# An antibody against a PadR-like regulator, loop by loop

The target was a PadR-like family transcriptional regulator from Halobacteria. Its binding site spanned helices, strands and connecting loops, with an acidic stretch and several histidines and basic residues.

Target sequence: MDDLTGFQRDILYVIAGGDQLNGLAIKAELEDYYETEVHHGRLYPNLDTLGNKGLIEKGEVDRRSNYYALMARGQREIKARQAWEEQYIALSTGESTAEESTDEDEGGDDTKTESTGGELAE

Starting antibody Fv: VH: QVQLVQSGAEVKKPGASVKVSCKASGYIFTFSVMHWVRQAPGQGLEWMGRIIIQTDTKKYAPRLQDRVTMTRDTSTSTVYMELSSLRSEDTAVYYCAREDYNEYEYSDYWGQGTTVTVSS VL: DVVMTQSPLSLPVTLGQPASISCKSSQSLEDSDGYTYLNWFQQRPGQSPRRLIYEVSNRLSGVPDRFSGSGSGTDFTLKISRVEAEDVGVYYCMQTLRGPYTFGQGTRLEIK

Predicted starting complex, target first:
Amino acid sequence: MDDLTGFQRDILYVIAGGDQLNGLAIKAELEDYYETEVHHGRLYPNLDTLGNKGLIEKGEVDRRSNYYALMARGQREIKARQAWEEQYIALSTGESTAEESTDEDEGGDDTKTESTGGELAE
Amino acid sequence: QVQLVQSGAEVKKPGASVKVSCKASGYIFTFSVMHWVRQAPGQGLEWMGRIIIQTDTKKYAPRLQDRVTMTRDTSTSTVYMELSSLRSEDTAVYYCAREDYNEYEYSDYWGQGTTVTVSS
Amino acid sequence: DVVMTQSPLSLPVTLGQPASISCKSSQSLEDSDGYTYLNWFQQRPGQSPRRLIYEVSNRLSGVPDRFSGSGSGTDFTLKISRVEAEDVGVYYCMQTLRGPYTFGQGTRLEIK
Repeated sequence: MDDLTGFQRDILYVIAGGDQLNGLAIKAELEDYYETEVHHGRLYPNLDTLGNKGLIEKGEVDRRSNYYALMARGQREIKARQAWEEQYIALSTGESTAEESTDEDEGGDDTKTESTGGELAE
Repeated sequence: QVQLVQSGAEVKKPGASVKVSCKASGYIFTFSVMHWVRQAPGQGLEWMGRIIIQTDTKKYAPRLQDRVTMTRDTSTSTVYMELSSLRSEDTAVYYCAREDYNEYEYSDYWGQGTTVTVSS
Repeated sequence: DVVMTQSPLSLPVTLGQPASISCKSSQSLEDSDGYTYLNWFQQRPGQSPRRLIYEVSNRLSGVPDRFSGSGSGTDFTLKISRVEAEDVGVYYCMQTLRGPYTFGQGTRLEIK
């Protein structure tokens, strides 16, 4: 994760939130977040870099279409990054929902269900 | 061989809703982004929004976001656009359009259009 | 929103003569990598629109080479080197750099 550009990290999170995404879907998700176009000439070389680092796989659906999916190493790197980030971010997993939110020291809630933050955002 | 076939013309009263369908064939439906564009009589084109089929992620034009809903049914390869609280200015031809852009080539395909008339 | 302004809005042309359509955007359509997101569409009478040109100057497959696009930044031009009868219709520029995607008002090309 520390050897990735911000763009490469964003790609990795988009792939993690999906299921065997093709490049067009990844492109469109990033464009929604950035509110600007993401050119295929920027996207595909960075997908190749993530593949070469063993973080994602590229599979063929047919001659024109490829899918991208997170490899086991990519899953571990994301989880490790999230755990590291939590040390510096005051997150309350219970603040927004009754089912998950309950790790406050007030003790009272039906308790946090659960949270697995970014993974739930799929 | 790519085809986008839209549902037939609709006549609605103000305040009603309309749901236009766009059935796709000839390609991998889930590997696409579907746009909706409308054209009022004698007027230009207006982009309404799009849906990323694979992720069910939607983006709507801000002018319409409170009234438009786009959905898809992967089992029938069909995309839907629903517009609620119809007004006379919503009278238009509604097009679905598929953008086909991969690392090798660029093309797009348009449905035949669906006329929606809103009149009292 | 990015405003796209076309001129002229009506363009009568003699068969076999050139035609030129201007499109101006309210802000640059160039991204930080130098790509420019300006498209041209044609809508023939009674038909759905079709894309002619993407990224300023790239013709889609099946588009005759008498159509050419040029420009940069905020100023763009579609040219038809020799107008044919089948070219009658309305032409739109469109930007796809920023959402919402926005079209110009359209230019109606007619044969005099």

All structures and binding effects here were computed, and none was measured in a laboratory. Numbering runs sequentially along each chain. Antibody residues are labelled heavy-chain or light-chain, and each variant was made from the best design so far, called the baseline.

## CDR-H2, CDR-H3 and the target's histidines

The first variant combined heavy-chain Q54H/Y104Q with light-chain Y37Q. Heavy-chain Gln54 had hydrogen-bonded to the backbone of target Asp19, Gln20 and Asn22, while heavy-chain Tyr104 grazed target Arg63, Arg64 and Asn66. Light-chain Tyr37 had rested against target Glu37 and His39.

The mutations were predicted to disfavor complex formation, and no reliable binding pose emerged. Histidine may have been unable to reproduce glutamine's hydrogen bonds, although any of the three changes could have been responsible.

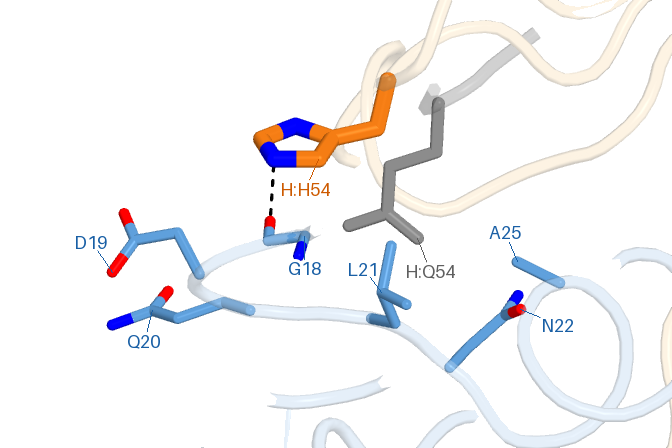
Heavy-chain Q54H beside target Asp19, Gln20 and Asn22, with the old side chain gray, the new one orange and target residues blue. These views use one predicted model apiece and draw its polar contacts as dashes; the text follows the consensus of the predictions, so the two can differ.

Next came heavy-chain K59R/Y104N with light-chain E55Y. Heavy-chain Lys59 had brushed target Asp32 and Glu35, heavy-chain Tyr104 had its glancing contacts, and light-chain Glu55 had hydrogen-bonded to target His39. This variant was predicted to bind far worse. Its pose was also uncertain, so disruption at target His39 was only one possible cause.

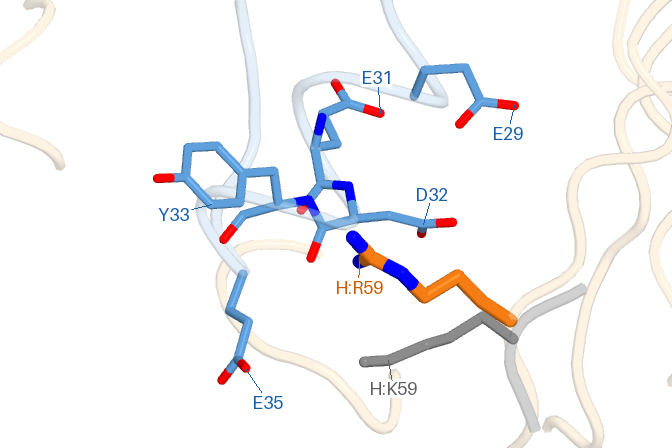
Heavy-chain K59R, laid onto the earlier pose, near target Asp32 and Glu35.

Heavy-chain Y101S removed a ring that lay against target Lys27 and His40 and hydrogen-bonded to the latter. Predicted affinity increased, and this became the baseline. The serine only skimmed target Leu24, but heavy-chain Glu99 gained contact with that leucine. A smaller side chain may have let CDR-H3 settle more comfortably.

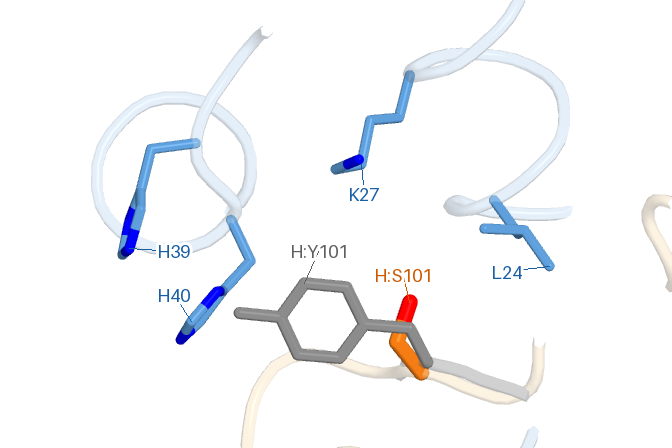
Heavy-chain Y101S among target Leu24, Lys27 and His40.

Heavy-chain S101Y was then paired with light-chain T96S/Y101D. All three outgoing residues had made faint contacts: the serine with target Leu24, light-chain Thr96 with target Glu37, and light-chain Tyr101 with target Glu31 and Glu37.

Modelled engagement faded. The restored tyrosine recovered its contacts, but the pose shifted and heavy-chain Glu99 left target Leu24. That fitted a preference for a small residue, though the light-chain mutations may have contributed.

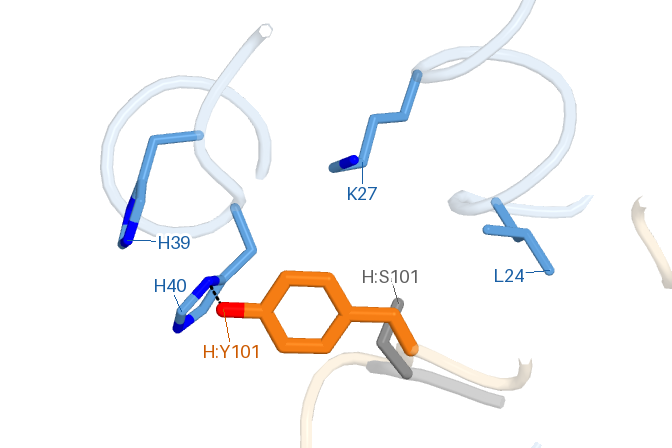
Heavy-chain S101Y with target Leu24, Lys27, His39 and His40.

Heavy-chain T57R replaced a threonine hydrogen-bonded to target Glu29. The variant roughly matched the baseline in predicted binding and was not kept. Arginine formed salt bridges with target Glu29 and Asp32 in a shifted pose, perhaps just repaying the lost hydrogen bond and the cost of ordering a long side chain.

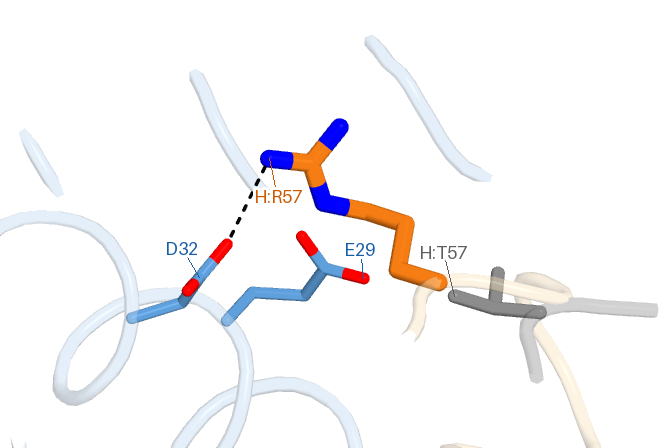
Heavy-chain T57R next to target Glu29 and Asp32.

## CDR-H3 and the light-chain rim

Another variant joined heavy-chain S101Y, at the serine beside target Leu24, to light-chain E30V/V56L, at positions without lasting target contacts. The result was a large loss of predicted affinity.

Neither new light-chain residue engaged the target. The tyrosine touched target Leu24, Lys27 and His40, while contacts elsewhere with target Leu24, Glu29 and Thr36 disappeared. Its bulk may have been unwelcome again, but indirect light-chain effects could not be excluded.

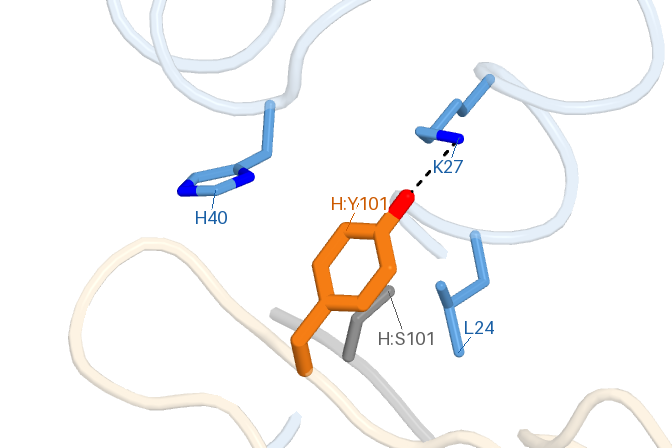
Heavy-chain S101Y alongside target Leu24, Lys27 and His40.

Heavy-chain D100G came with light-chain D31S/D33E. Heavy-chain Asp100 had formed a salt bridge with target Arg64, and light-chain Asp33 another with target Arg42. Light-chain Asp31 had no regular partner.

Complex formation was predicted to be about unaffected, so the baseline stayed. The new glutamate preserved the bridge to target Arg42. In the shifted pose, bridges to target Arg64 and Asp32 vanished while one to target Lys58 appeared, possibly compensating.

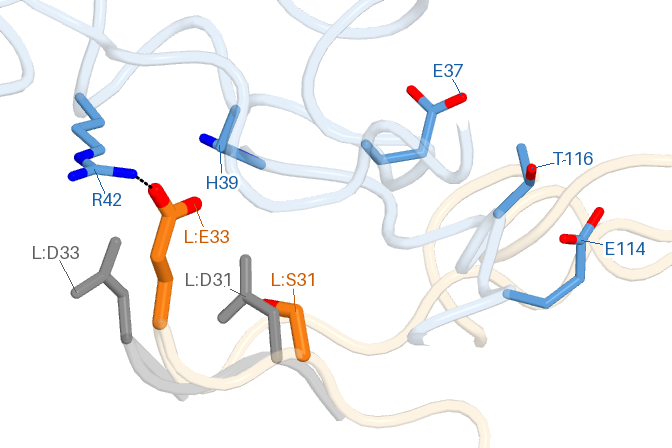
Light-chain D31S/D33E with target Glu37, His39 and Arg42.

Light-chain D33P, on its own, removed the aspartate paired with target Arg42. This variant was expected to bind worse. Proline hardly reached the arginine. Since glutamate had appeared tolerable here, the missing charge was a likely cause, though proline also constrains the backbone.

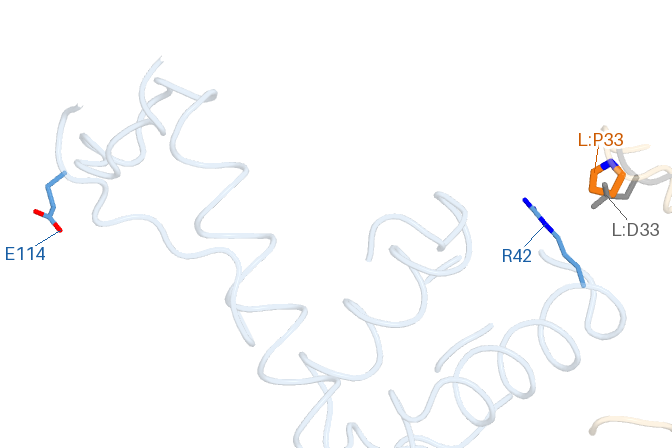
Light-chain D33P with target Arg42 and Glu114.

## Around target Glu37, His39 and His40

Heavy-chain Y106F and light-chain Y101L replaced two tyrosines, the first resting on target His40 and the second grazing target Glu31 and Glu37. Computed affinity decreased. Neither replacement held a target contact, and light-chain Leu97 lost its backbone hydrogen bond to target Thr36. These losses apparently outweighed new polar contacts with target Lys58 and Glu37.

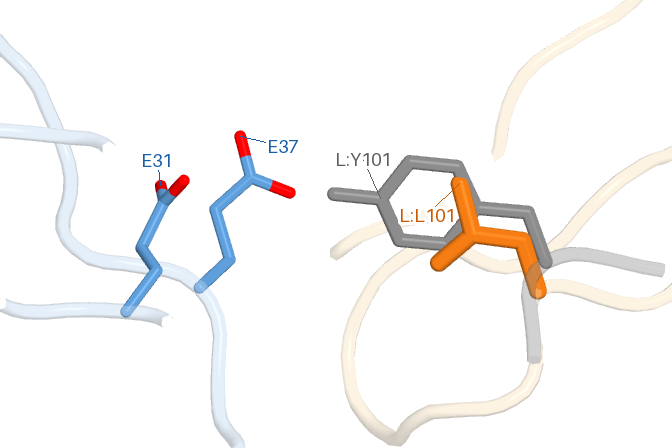
Light-chain Y101L near target Glu31 and Glu37.

Light-chain Y37F/G99R changed the tyrosine against target Glu37 and His39, plus a glycine with no persistent contact. Predicted engagement strengthened, and both mutations entered the baseline. Phenylalanine kept the ring's contacts, while arginine bridged target Glu31 and Glu37. Placing a positive charge by two carboxylates was the likelier benefit, although neither mutation was tested alone.

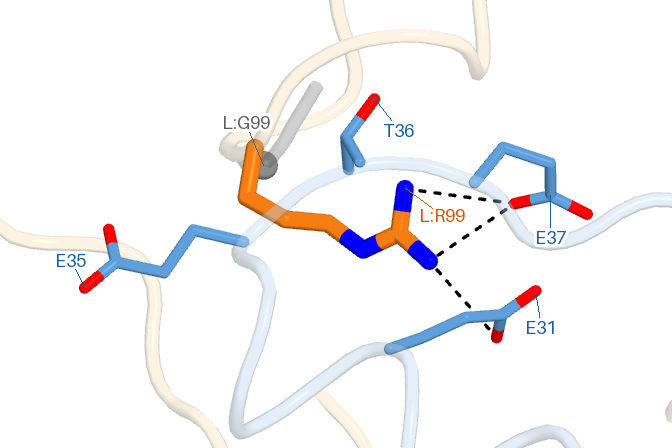
Light-chain G99R with target Glu31, Glu35, Thr36 and Glu37.

Heavy-chain S101Y and light-chain F37Y restored two tyrosines, replacing the serine near target Leu24 and the phenylalanine on target Glu37 and His39. The variant underperformed the baseline in predicted binding. The light-chain ring kept its partners and the heavy-chain ring met target His40, but the pose moved and heavy-chain Glu99 lost target Leu24 and Lys27. This again suggested crowding in CDR-H3.

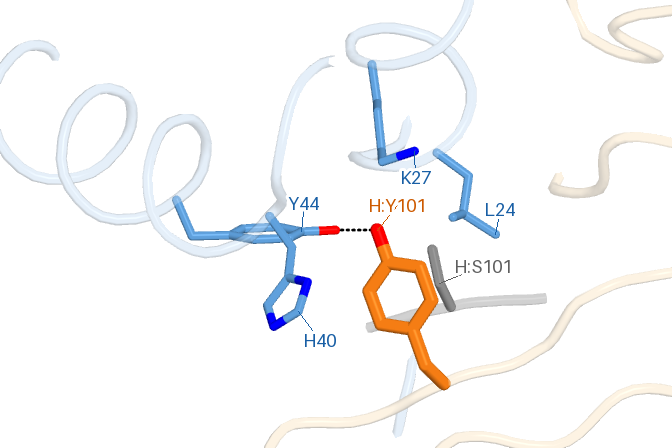
Heavy-chain S101Y amid target Leu24, Lys27, His40 and Tyr44.

Heavy-chain E105H and light-chain E55N replaced two glutamates. The first no longer had a stable target contact, while the second lay against target His39 and hydrogen-bonded to it. The pair brought a loss of predicted affinity. The new histidine found no partner, and asparagine kept the hydrogen bond without the packing. Its shorter reach or missing charge may have mattered.

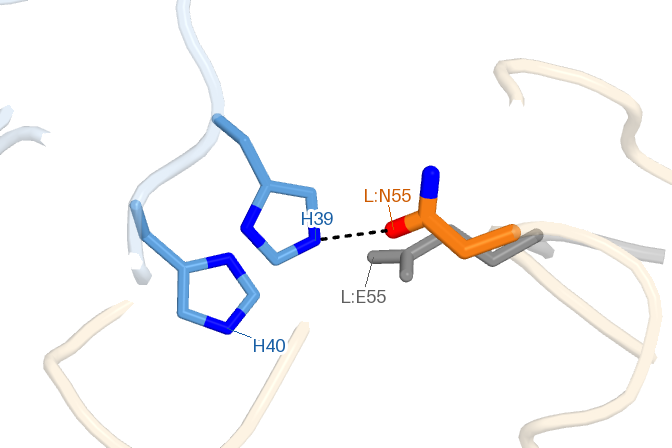
Light-chain E55N beside target His39 and His40.

Light-chain T96S/R99G altered the threonine that brushed target Glu37 and the arginine that bridged target Glu31 and Glu37. This was predicted to disfavor complex formation. Serine kept the faint contact, whereas glycine lost both bridges and merely skimmed target Glu35, supporting the case for arginine.

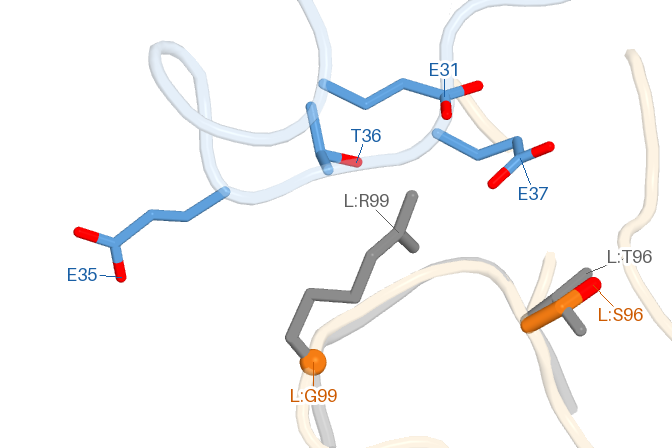
Light-chain T96S/R99G near target Glu31, Glu35 and Glu37.

## CDR-H3 and target Leu24

Heavy-chain E99F/N102D/E105G changed three positions in one loop. Heavy-chain Glu99 had touched target Leu24 and paired with target Lys27, while sitting near the like charge of target Glu37. Heavy-chain Asn102 had grazed target His40 and Tyr44, and heavy-chain Glu105 lacked a steady partner.

The variant was predicted to bind far better and became the baseline. The new aspartate lay against target Tyr44, yet neither the phenylalanine nor the glycine held a target contact. The pose shifted, bringing heavy-chain Ile28, Phe31 and Asp100 against target Val61, Tyr67 and Leu24, respectively. Reduced charge repulsion or a reshaped loop could explain the gain, but no single mutation could be credited.

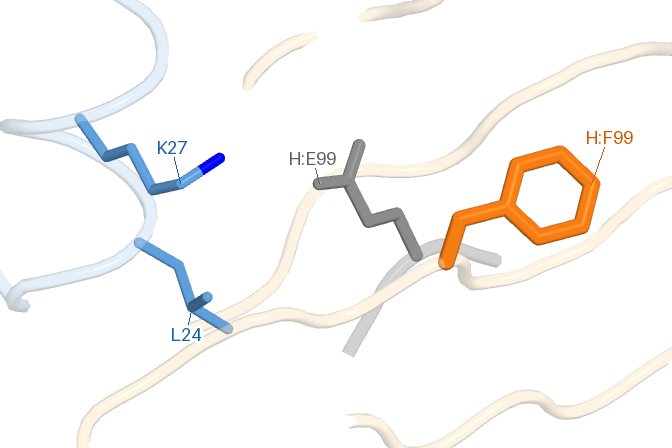
Heavy-chain E99F with target Leu24 and Lys27.

## The whole interface

The best design carried heavy-chain E99F/Y101S/N102D/E105G and light-chain Y37F/G99R. Its predicted binding was far better than that of the starting antibody, and its interface was modelled with confidence.

Final sequence: VH: QVQLVQSGAEVKKPGASVKVSCKASGYIFTFSVMHWVRQAPGQGLEWMGRIIIQTDTKKYAPRLQDRVTMTRDTSTSTVYMELSSLRSEDTAVYYCARFDSDEYGYSDYWGQGTTVTVSS VL: DVVMTQSPLSLPVTLGQPASISCKSSQSLEDSDGYTFLNWFQQRPGQSPRRLIYEVSNRLSGVPDRFSGSGSGTDFTLKISRVEAEDVGVYYCMQTLRRPYTFGQGTRLEIK

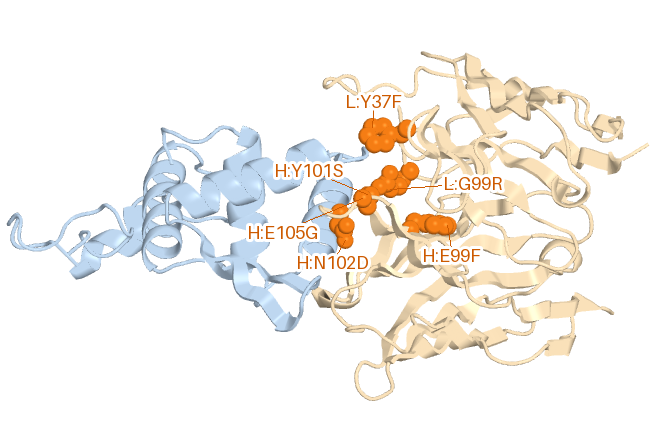
The final complex, with the target pale blue, the antibody pale orange and side chains that differ from the start as orange spheres.

The predictions favored an interface shared between both chains. Heavy-chain Phe31 supplied a ring against target Val61 and Tyr67, and heavy-chain Gln54 an amide for the target backbone. Heavy-chain Thr55 and Thr57 offered hydroxyls to target Glu29, while heavy-chain Arg50 and Glu103 paired with target Asp32 and Lys58. The favored light chain had an acid at position 33 for target Arg42, a ring at 37 and glutamate at 55 for target His39, and arginine at 99 for target Glu31 and Glu37.

In the heavy chain, the predictions also favored a small residue at 101 and, as a set, uncharged residues at 99 and 105 with aspartate at 102. The clearest things to avoid were tyrosine at heavy-chain 101 and proline at light-chain 33. Replacing heavy-chain Tyr104, heavy-chain Tyr106 or light-chain Tyr101 also looked risky, though each was changed only alongside other mutations.